# A minibinder for a MerR family transcriptional regulator from Actinomycetes

Target sequence: MRIGELSRRTGVSPRLLRYYEEQGLLRSERDANGYRRYHPGAAERVGRIREFLAAGMTTETIRTLLPCAQGGPGLLTCEHSVQVMGDELARLDEQMAELRRRKEALLGVTKAMDARRREDEALAGAALRSA

Starting binder sequence: RKFTNKDFFKFMREIDRDRDPFRGLLEEARRFDDLYFELNGGDDDDDDDYDEDDGEGSEEADRLFNEFMKKMMKKLEEAKRRR

A model of the two together, with the target as the first chain:
Amino acid sequence: MRIGELSRRTGVSPRLLRYYEEQGLLRSERDANGYRRYHPGAAERVGRIREFLAAGMTTETIRTLLPCAQGGPGLLTCEHSVQVMGDELARLDEQMAELRRRKEALLGVTKAMDARRREDEALAGAALRSA
Amino acid sequence: RKFTNKDFFKFMREIDRDRDPFRGLLEEARRFDDLYFELNGGDDDDDDDYDEDDGEGSEEADRLFNEFMKKMMKKLEEAKRRR
Repeated sequence: MRIGELSRRTGVSPRLLRYYEEQGLLRSERDANGYRRYHPGAAERVGRIREFLAAGMTTETIRTLLPCAQGGPGLLTCEHSVQVMGDELARLDEQMAELRRRKEALLGVTKAMDARRREDEALAGAALRSA
Repeated sequence: RKFTNKDFFKFMREIDRDRDPFRGLLEEARRFDDLYFELNGGDDDDDDDYDEDDGEGSEEADRLFNEFMKKMMKKLEEAKRRR
């Protein structure tokens, strides 16, 4: 299929498709007229690339995973891919833990501020009623 | 200054290597490029110009692309200073 058809099927601009090709994630051949032609499986491969990018993987890491998808469309069945996914999940868990620690610290400050504000308002309200 | 597809690729290569500090920039660039393509007639099946600088867009789309590239290059420089 030509790049325009691949773009329509995947929702990925031709510019990004050319970028994926430059990064070794996608392969095309030139026909007799010089146009790029993509294998029928290219649309699924682009979808997979987008999923990995959305998960935060670099194109270099994604490139190492593509040979593992040989068990059929959309399958990641090799031991390397399991290890890479595990490593990425562990990295994300560590980032989430750090963000959680930051949020908890800020929440503690906010709770102390709210408690003081409630105390000040109660004192102000009592003063007004006594007047 | 006028930015080209080669400038976009250079930018993408740089932010792609260091995924976590530049992840927001990578997503922003991807979303903009999809929007830019939509604005330039996303159903075009002509691929005879894909190896050249893209001068075929509308004048407005070209202005948006250059403005976006200026913004992204500034953000990249700021992100590099924080490293």

All structures and outcomes here are computed predictions, and none has been tested experimentally.

## Contacts with target Arg15 and beyond

Trial 1 changes binder phenylalanine 8 to histidine, aspartate 34 to serine and aspartate 48 to arginine. Phe8 rests against target Arg15 and Leu16, Asp34 grazes the region around target Val12, and Asp48 meets target Tyr35. Predicted affinity is lower, so the starting design remains the parent sequence. The variant cannot be placed reliably, leaving the cause open.

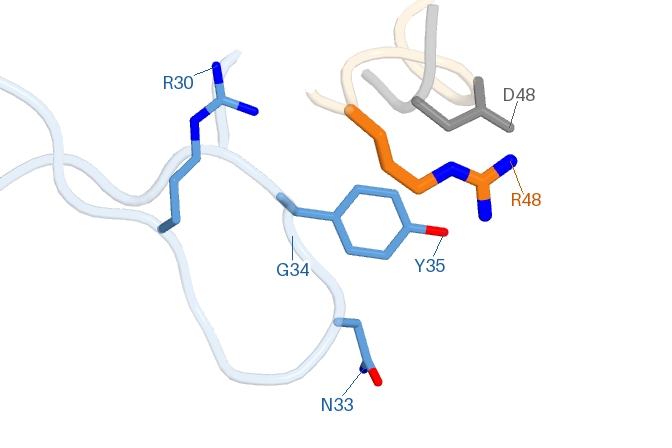
Aspartate 48 to arginine, overlaid on the parent's pose near target Gly34 and Tyr35, with the old side chain gray, the new one orange and target residues blue. Only one of the repeated predictions is pictured each time, with dashes for its possible hydrogen bonds; the description keeps to bonds found in a majority of the models.

Trial 2 changes aspartate 33 to threonine, aspartate 47 to serine and tyrosine 50 to glycine. Asp33 bonds with target Ser13 and Arg15, Asp47 brushes target Ile3 and Tyr35, and Tyr50 lies against target Arg18. The variant is predicted to bind worse. Its position is uncertain, but losing a salt bridge or an aromatic ring could explain the decline.

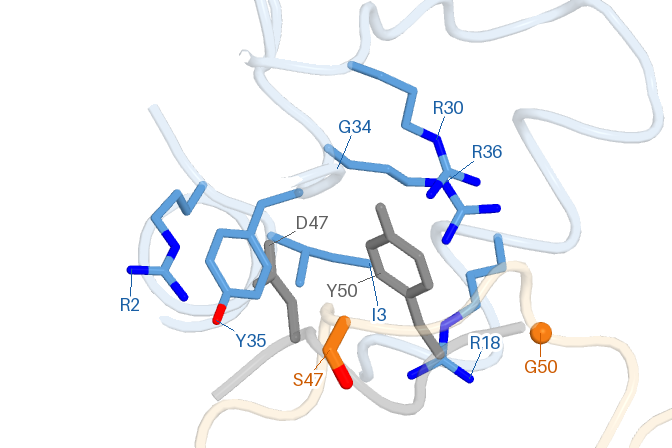
Tyrosine 50 to glycine and aspartate 47 to serine, overlaid on the parent's pose near target Ile3, Arg18 and Tyr35.

Trial 3 changes aspartate 16 to tyrosine, aspartate 33 to glycine and aspartate 48 to threonine. These aspartates contact target Thr59, Ser13 and Arg15, and Tyr35, respectively. The combination is expected to reduce affinity. No dependable pose emerges, though tyrosine may crowd the site and glycine tends to destabilize helices.

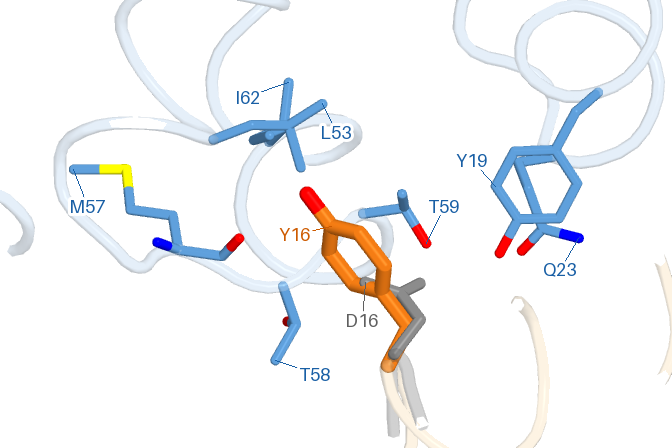
Aspartate 16 to tyrosine, overlaid on the parent's pose near target Thr58 and Thr59.

Trial 4 changes phenylalanine 8 to lysine, aspartate 20 to serine and tyrosine 36 to lysine. Both rings touch target Arg15, while Asp20 bonds with target Arg91 and Gln95. By the model, this variant is less likely to bind. Its placement is unresolved, but lysines near Arg15 would plausibly be repelled.

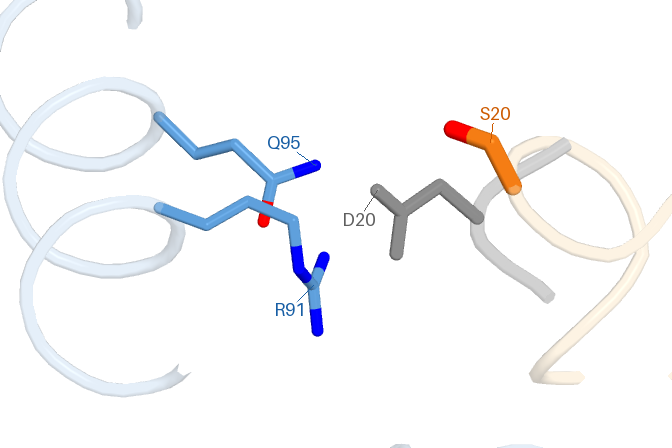
Aspartate 20 to serine, overlaid on the parent's pose near target Arg91 and Gln95.

## The faces of binder helices 1 and 2

Trial 5 changes glutamate 27 to methionine, arginine 30 to methionine and phenylalanine 37 to tryptophan. Glu27 has no lasting contact, Arg30 touches target Leu16, and Phe37 covers target Ser13 and Pro14. Predicted affinity is much higher, and this becomes the parent sequence. Met27 reaches target Ala54, Met30 nestles against target Leu16, Arg50 and Leu53, and Trp37 keeps the old ring's partners. Flexible, nonpolar methionines probably suit this largely hydrophobic patch better than charges do, although no single substitution can be credited.

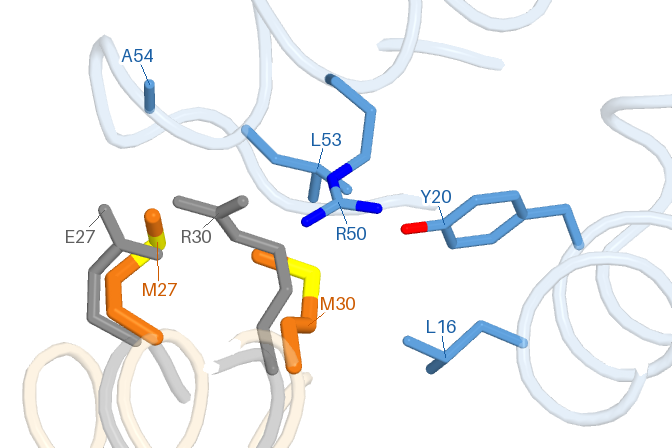
Arginine 30 to methionine and glutamate 27 to methionine, beside target Leu16, Arg50, Leu53 and Ala54.

Trial 6 changes only phenylalanine 9, which lies against target Arg15, Arg18 and Tyr19, to histidine. The substitution is predicted to be tolerated, without gain, and is not retained. His9 still touches Arg18 and Tyr19 and hydrogen-bonds to target Glu22 and the Arg15 backbone. Binder Arg23 meanwhile loses its backbone partners, so gains and losses may cancel.

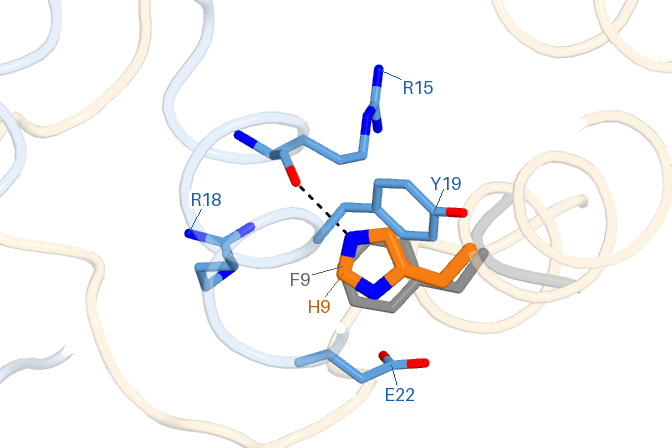
Phenylalanine 9 to histidine, among target Arg15, Arg18, Tyr19 and Glu22.

Trial 7 changes arginine 23, which hydrogen-bonds to the backbone of target Gly56 and Met57, to histidine. This is predicted to be advantageous and enters the parent sequence. His23 sits against target Ala54 and bonds to its backbone, while binder Arg19 gains contact with target Gly56 and Thr58. The compact ring may fit the helix end better and leave room for Arg19.

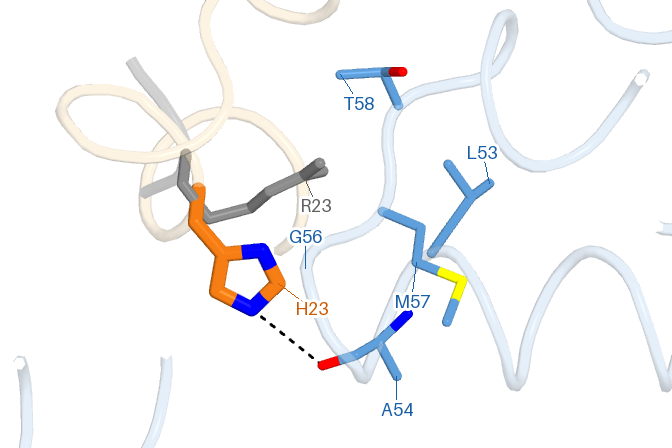
Arginine 23 to histidine, near target Ala54, Gly56 and Met57.

Trial 8 changes arginine 17 to asparagine, arginine 19 to glutamine and aspartate 33 to asparagine. Arg17 skims target Thr58, Arg19 lies along target Gly56 to Thr58 and pairs with Glu88, and Asp33 pairs with target Arg15. The variant is predicted to bind much worse. Gln19 and Asn33 stay largely in place, but both salt bridges disappear. Since Asn33 still hydrogen-bonds to target Ser13 and Arg15, the missing charge may be what matters.

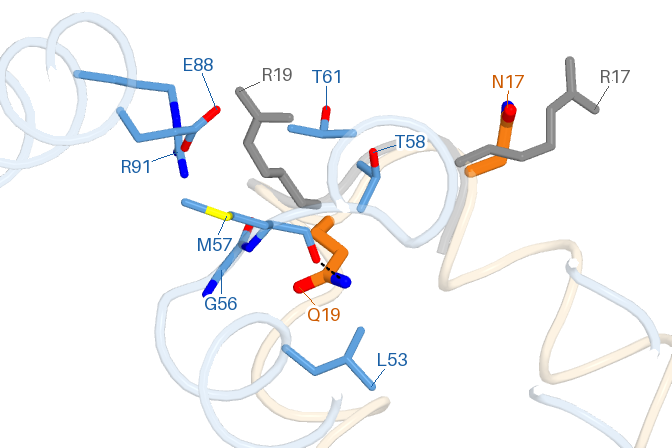
Arginine 19 to glutamine and arginine 17 to asparagine, near target Gly56, Thr58 and Glu88.

Trial 9 changes phenylalanine 8 to valine, phenylalanine 9 to tyrosine and aspartate 45 to glutamate. The rings cover target Arg15, Leu16, Arg18 and Tyr19, and Asp45 hydrogen-bonds to target Arg2 and Gly4. The set is predicted to be severely damaging. No trustworthy pose results, though valine may be too small to fill the space Phe8 leaves.

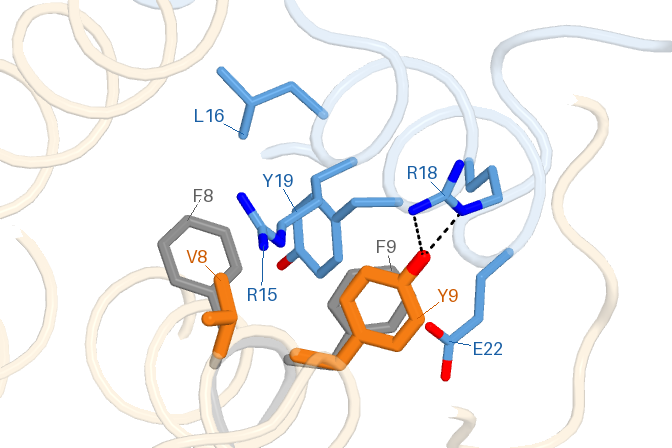
Phenylalanine 9 to tyrosine and phenylalanine 8 to valine, near target Arg15, Leu16 and Tyr19.

## The acidic loop and polar helix positions

Trial 10 changes aspartate 43, which forms a salt bridge with target Arg8, to glutamate. Predicted affinity is essentially unchanged, and the parent sequence stays. Glu43 finds no stable partner, suggesting that this bridge contributes little.

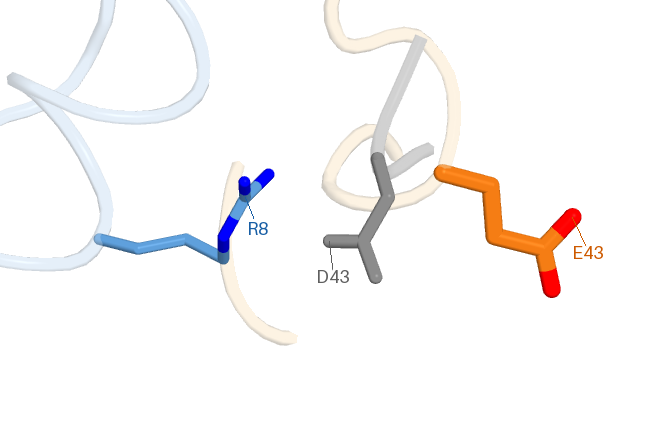
Aspartate 43 to glutamate, beside target Arg8.

Trial 11 changes arginine 19 to alanine, aspartate 20 to asparagine and aspartate 47 to glutamate. Arg19 and Asp20 pair with target Glu88 and Arg91, respectively, and Asp47 touches target Tyr35. The substitutions are predicted to be tolerated, but are not kept. Glu47 still meets Tyr35, whereas Ala19 and Asn20 make only faint contact. These salt bridges seem dispensable, shifting suspicion in trial 8 toward the loss of Asp33.

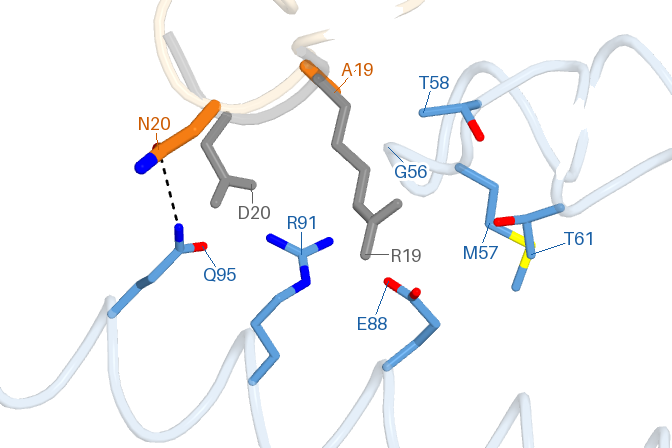
Arginine 19 to alanine and aspartate 20 to asparagine, near target Gly56, Glu88, Arg91 and Gln95.

Trial 12 changes asparagine 5 to methionine, aspartate 47 to glutamate and aspartate 48 to phenylalanine. Asn5 hydrogen-bonds to target Arg15, Asp47 touches target Tyr35, and Asp48 brushes target Arg18 and Arg36. By the model, binding becomes far less likely. The pose is unreliable, but Glu47 is tolerated in trial 11, pointing to position 5 or 48.

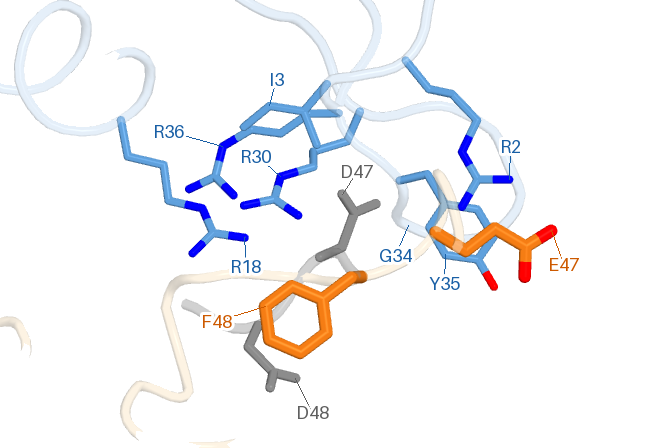
Aspartate 48 to phenylalanine and aspartate 47 to glutamate, overlaid on the parent's pose near target Arg18, Tyr35 and Arg36.

Trial 13 changes aspartate 16 to glutamine, aspartate 34 to glutamate and aspartate 48 to arginine. Asp16 bonds to target Thr59, Asp34 engages target Val12, Ser13 and Arg50, and Asp48 skims target arginines. These changes are expected to reduce affinity sharply. Gln16 keeps the bond to Thr59's backbone but loses the other, Glu34 keeps only Arg50, and Arg48 has no steady partner. Longer side chains may overshoot sites that aspartate fits.

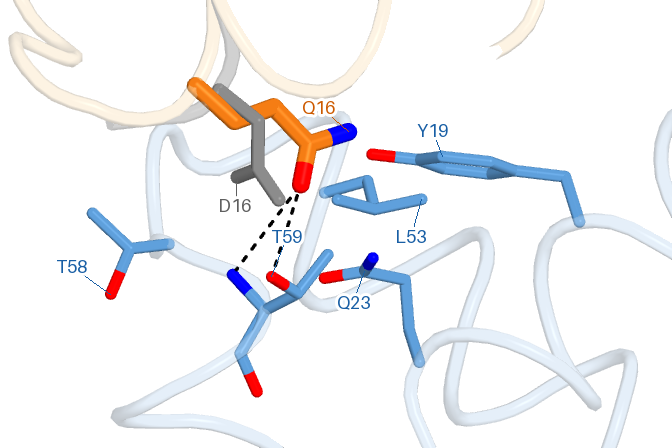
Aspartate 16 to glutamine, near target Thr58 and Thr59.

## Ring contacts and the interface margins

Trial 14 changes phenylalanine 9 to histidine, proline 21 to arginine and alanine 79 to lysine. Phe9 touches target Arg15, Arg18, Tyr19 and Glu22; the others have no persistent target contact. The variant is predicted to bind better and becomes the parent sequence. His9 repeats its hydrogen bonds from trial 6, while Arg21 and Lys79 remain off the interface. Because His9 alone is neutral in the earlier parent, contacts do not fully explain the gain. Removing proline might steady helix 2.

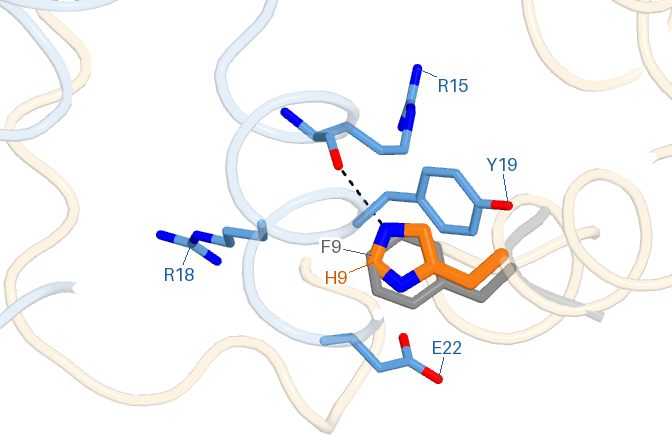
Phenylalanine 9 to histidine, beside target Arg15, Arg18, Tyr19 and Glu22.

Trial 15 changes aspartate 20 to asparagine, histidine 23 to arginine and tryptophan 37 to phenylalanine. These residues contact target Arg91, Ala54, and Ser13 and Pro14, respectively. Predicted affinity is far lower. Asn20 loses the salt bridge, Arg23 keeps the hydrogen bond but no longer rests on Ala54, and Phe37 retains Ser13 and Pro14. Binder Met30 also leaves target Leu16. Given trials 7 and 11, the two reversions are the likelier causes.

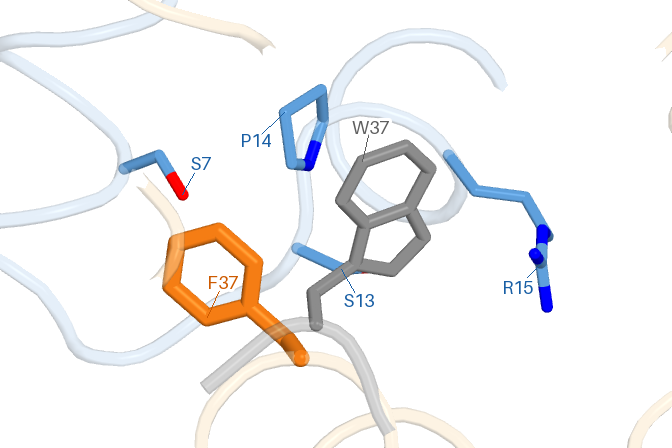
Tryptophan 37 to phenylalanine, near target Ser7, Ser13 and Pro14.

Trial 16 changes aspartate 43 to glutamate, aspartate 45 to glutamate and aspartate 49 to asparagine. Asp43 and Asp45 pair with target Arg8 and Arg2, while Asp49 has no regular partner. The variant is predicted to bind about equally well and is not adopted. Both bridges vanish and Asn49 merely grazes target Arg18, suggesting that these loop pairings matter little.

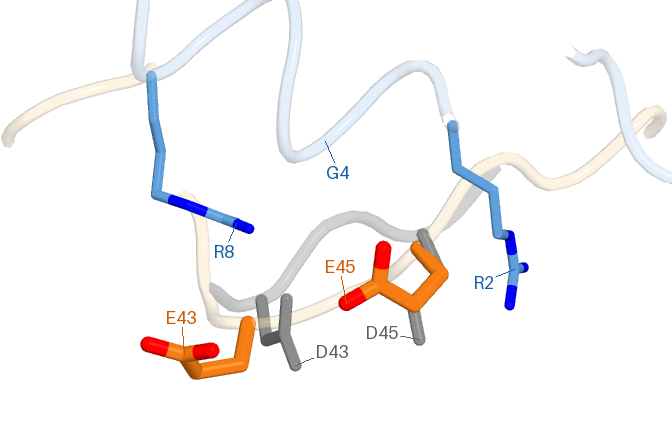
Aspartate 45 to glutamate and aspartate 43 to glutamate, near target Arg2, Gly4 and Arg8.

## The complete interface

The best design comes from trial 14 and carries His9, Arg21, His23, Met27, Met30, Trp37 and Lys79. It is predicted to bind far better than the starting design, with a confidently modelled interface.

Final binder sequence: RKFTNKDFHKFMREIDRDRDRFHGLLMEAMRFDDLYWELNGGDDDDDDDYDEDDGEGSEEADRLFNEFMKKMMKKLEEKKRRR

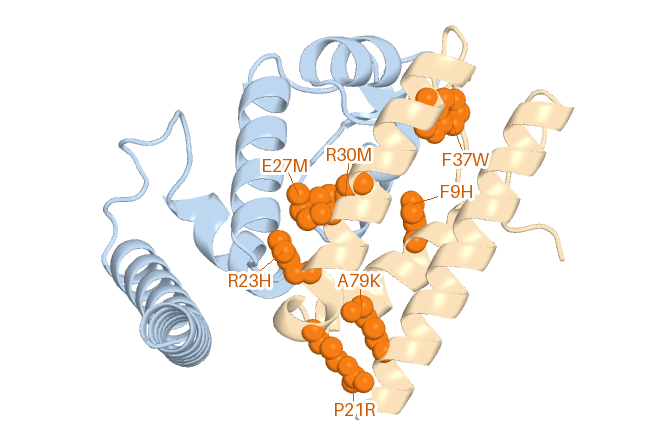
The final complex, with the target pale blue, the binder pale orange and side chains that differ from the start as orange spheres.

The predictions favor nonpolar side chains at binder positions 27 and 30, facing target Leu16, Leu53 and Ala54, with histidine at 23 and tryptophan at 37 over target Pro14. Around target Arg15, they favor keeping Asn5, aromatic Phe8 and negatively charged Asp33, while position 9 accepts phenylalanine or histidine. Short aspartates appear to suit position 16, at target Thr59, and position 34, at target Ser13 and Arg50. The salt bridges from binder positions 19, 20, 43 and 45 seem more forgiving.

Most of these preferences are inferred from grouped substitutions, and only His23 shows a predicted gain on its own. With that caution, the predictions argue against placing positive charge near target Arg15, removing the ring at binder position 8, or replacing the aspartates at 16, 33, 34 and 48.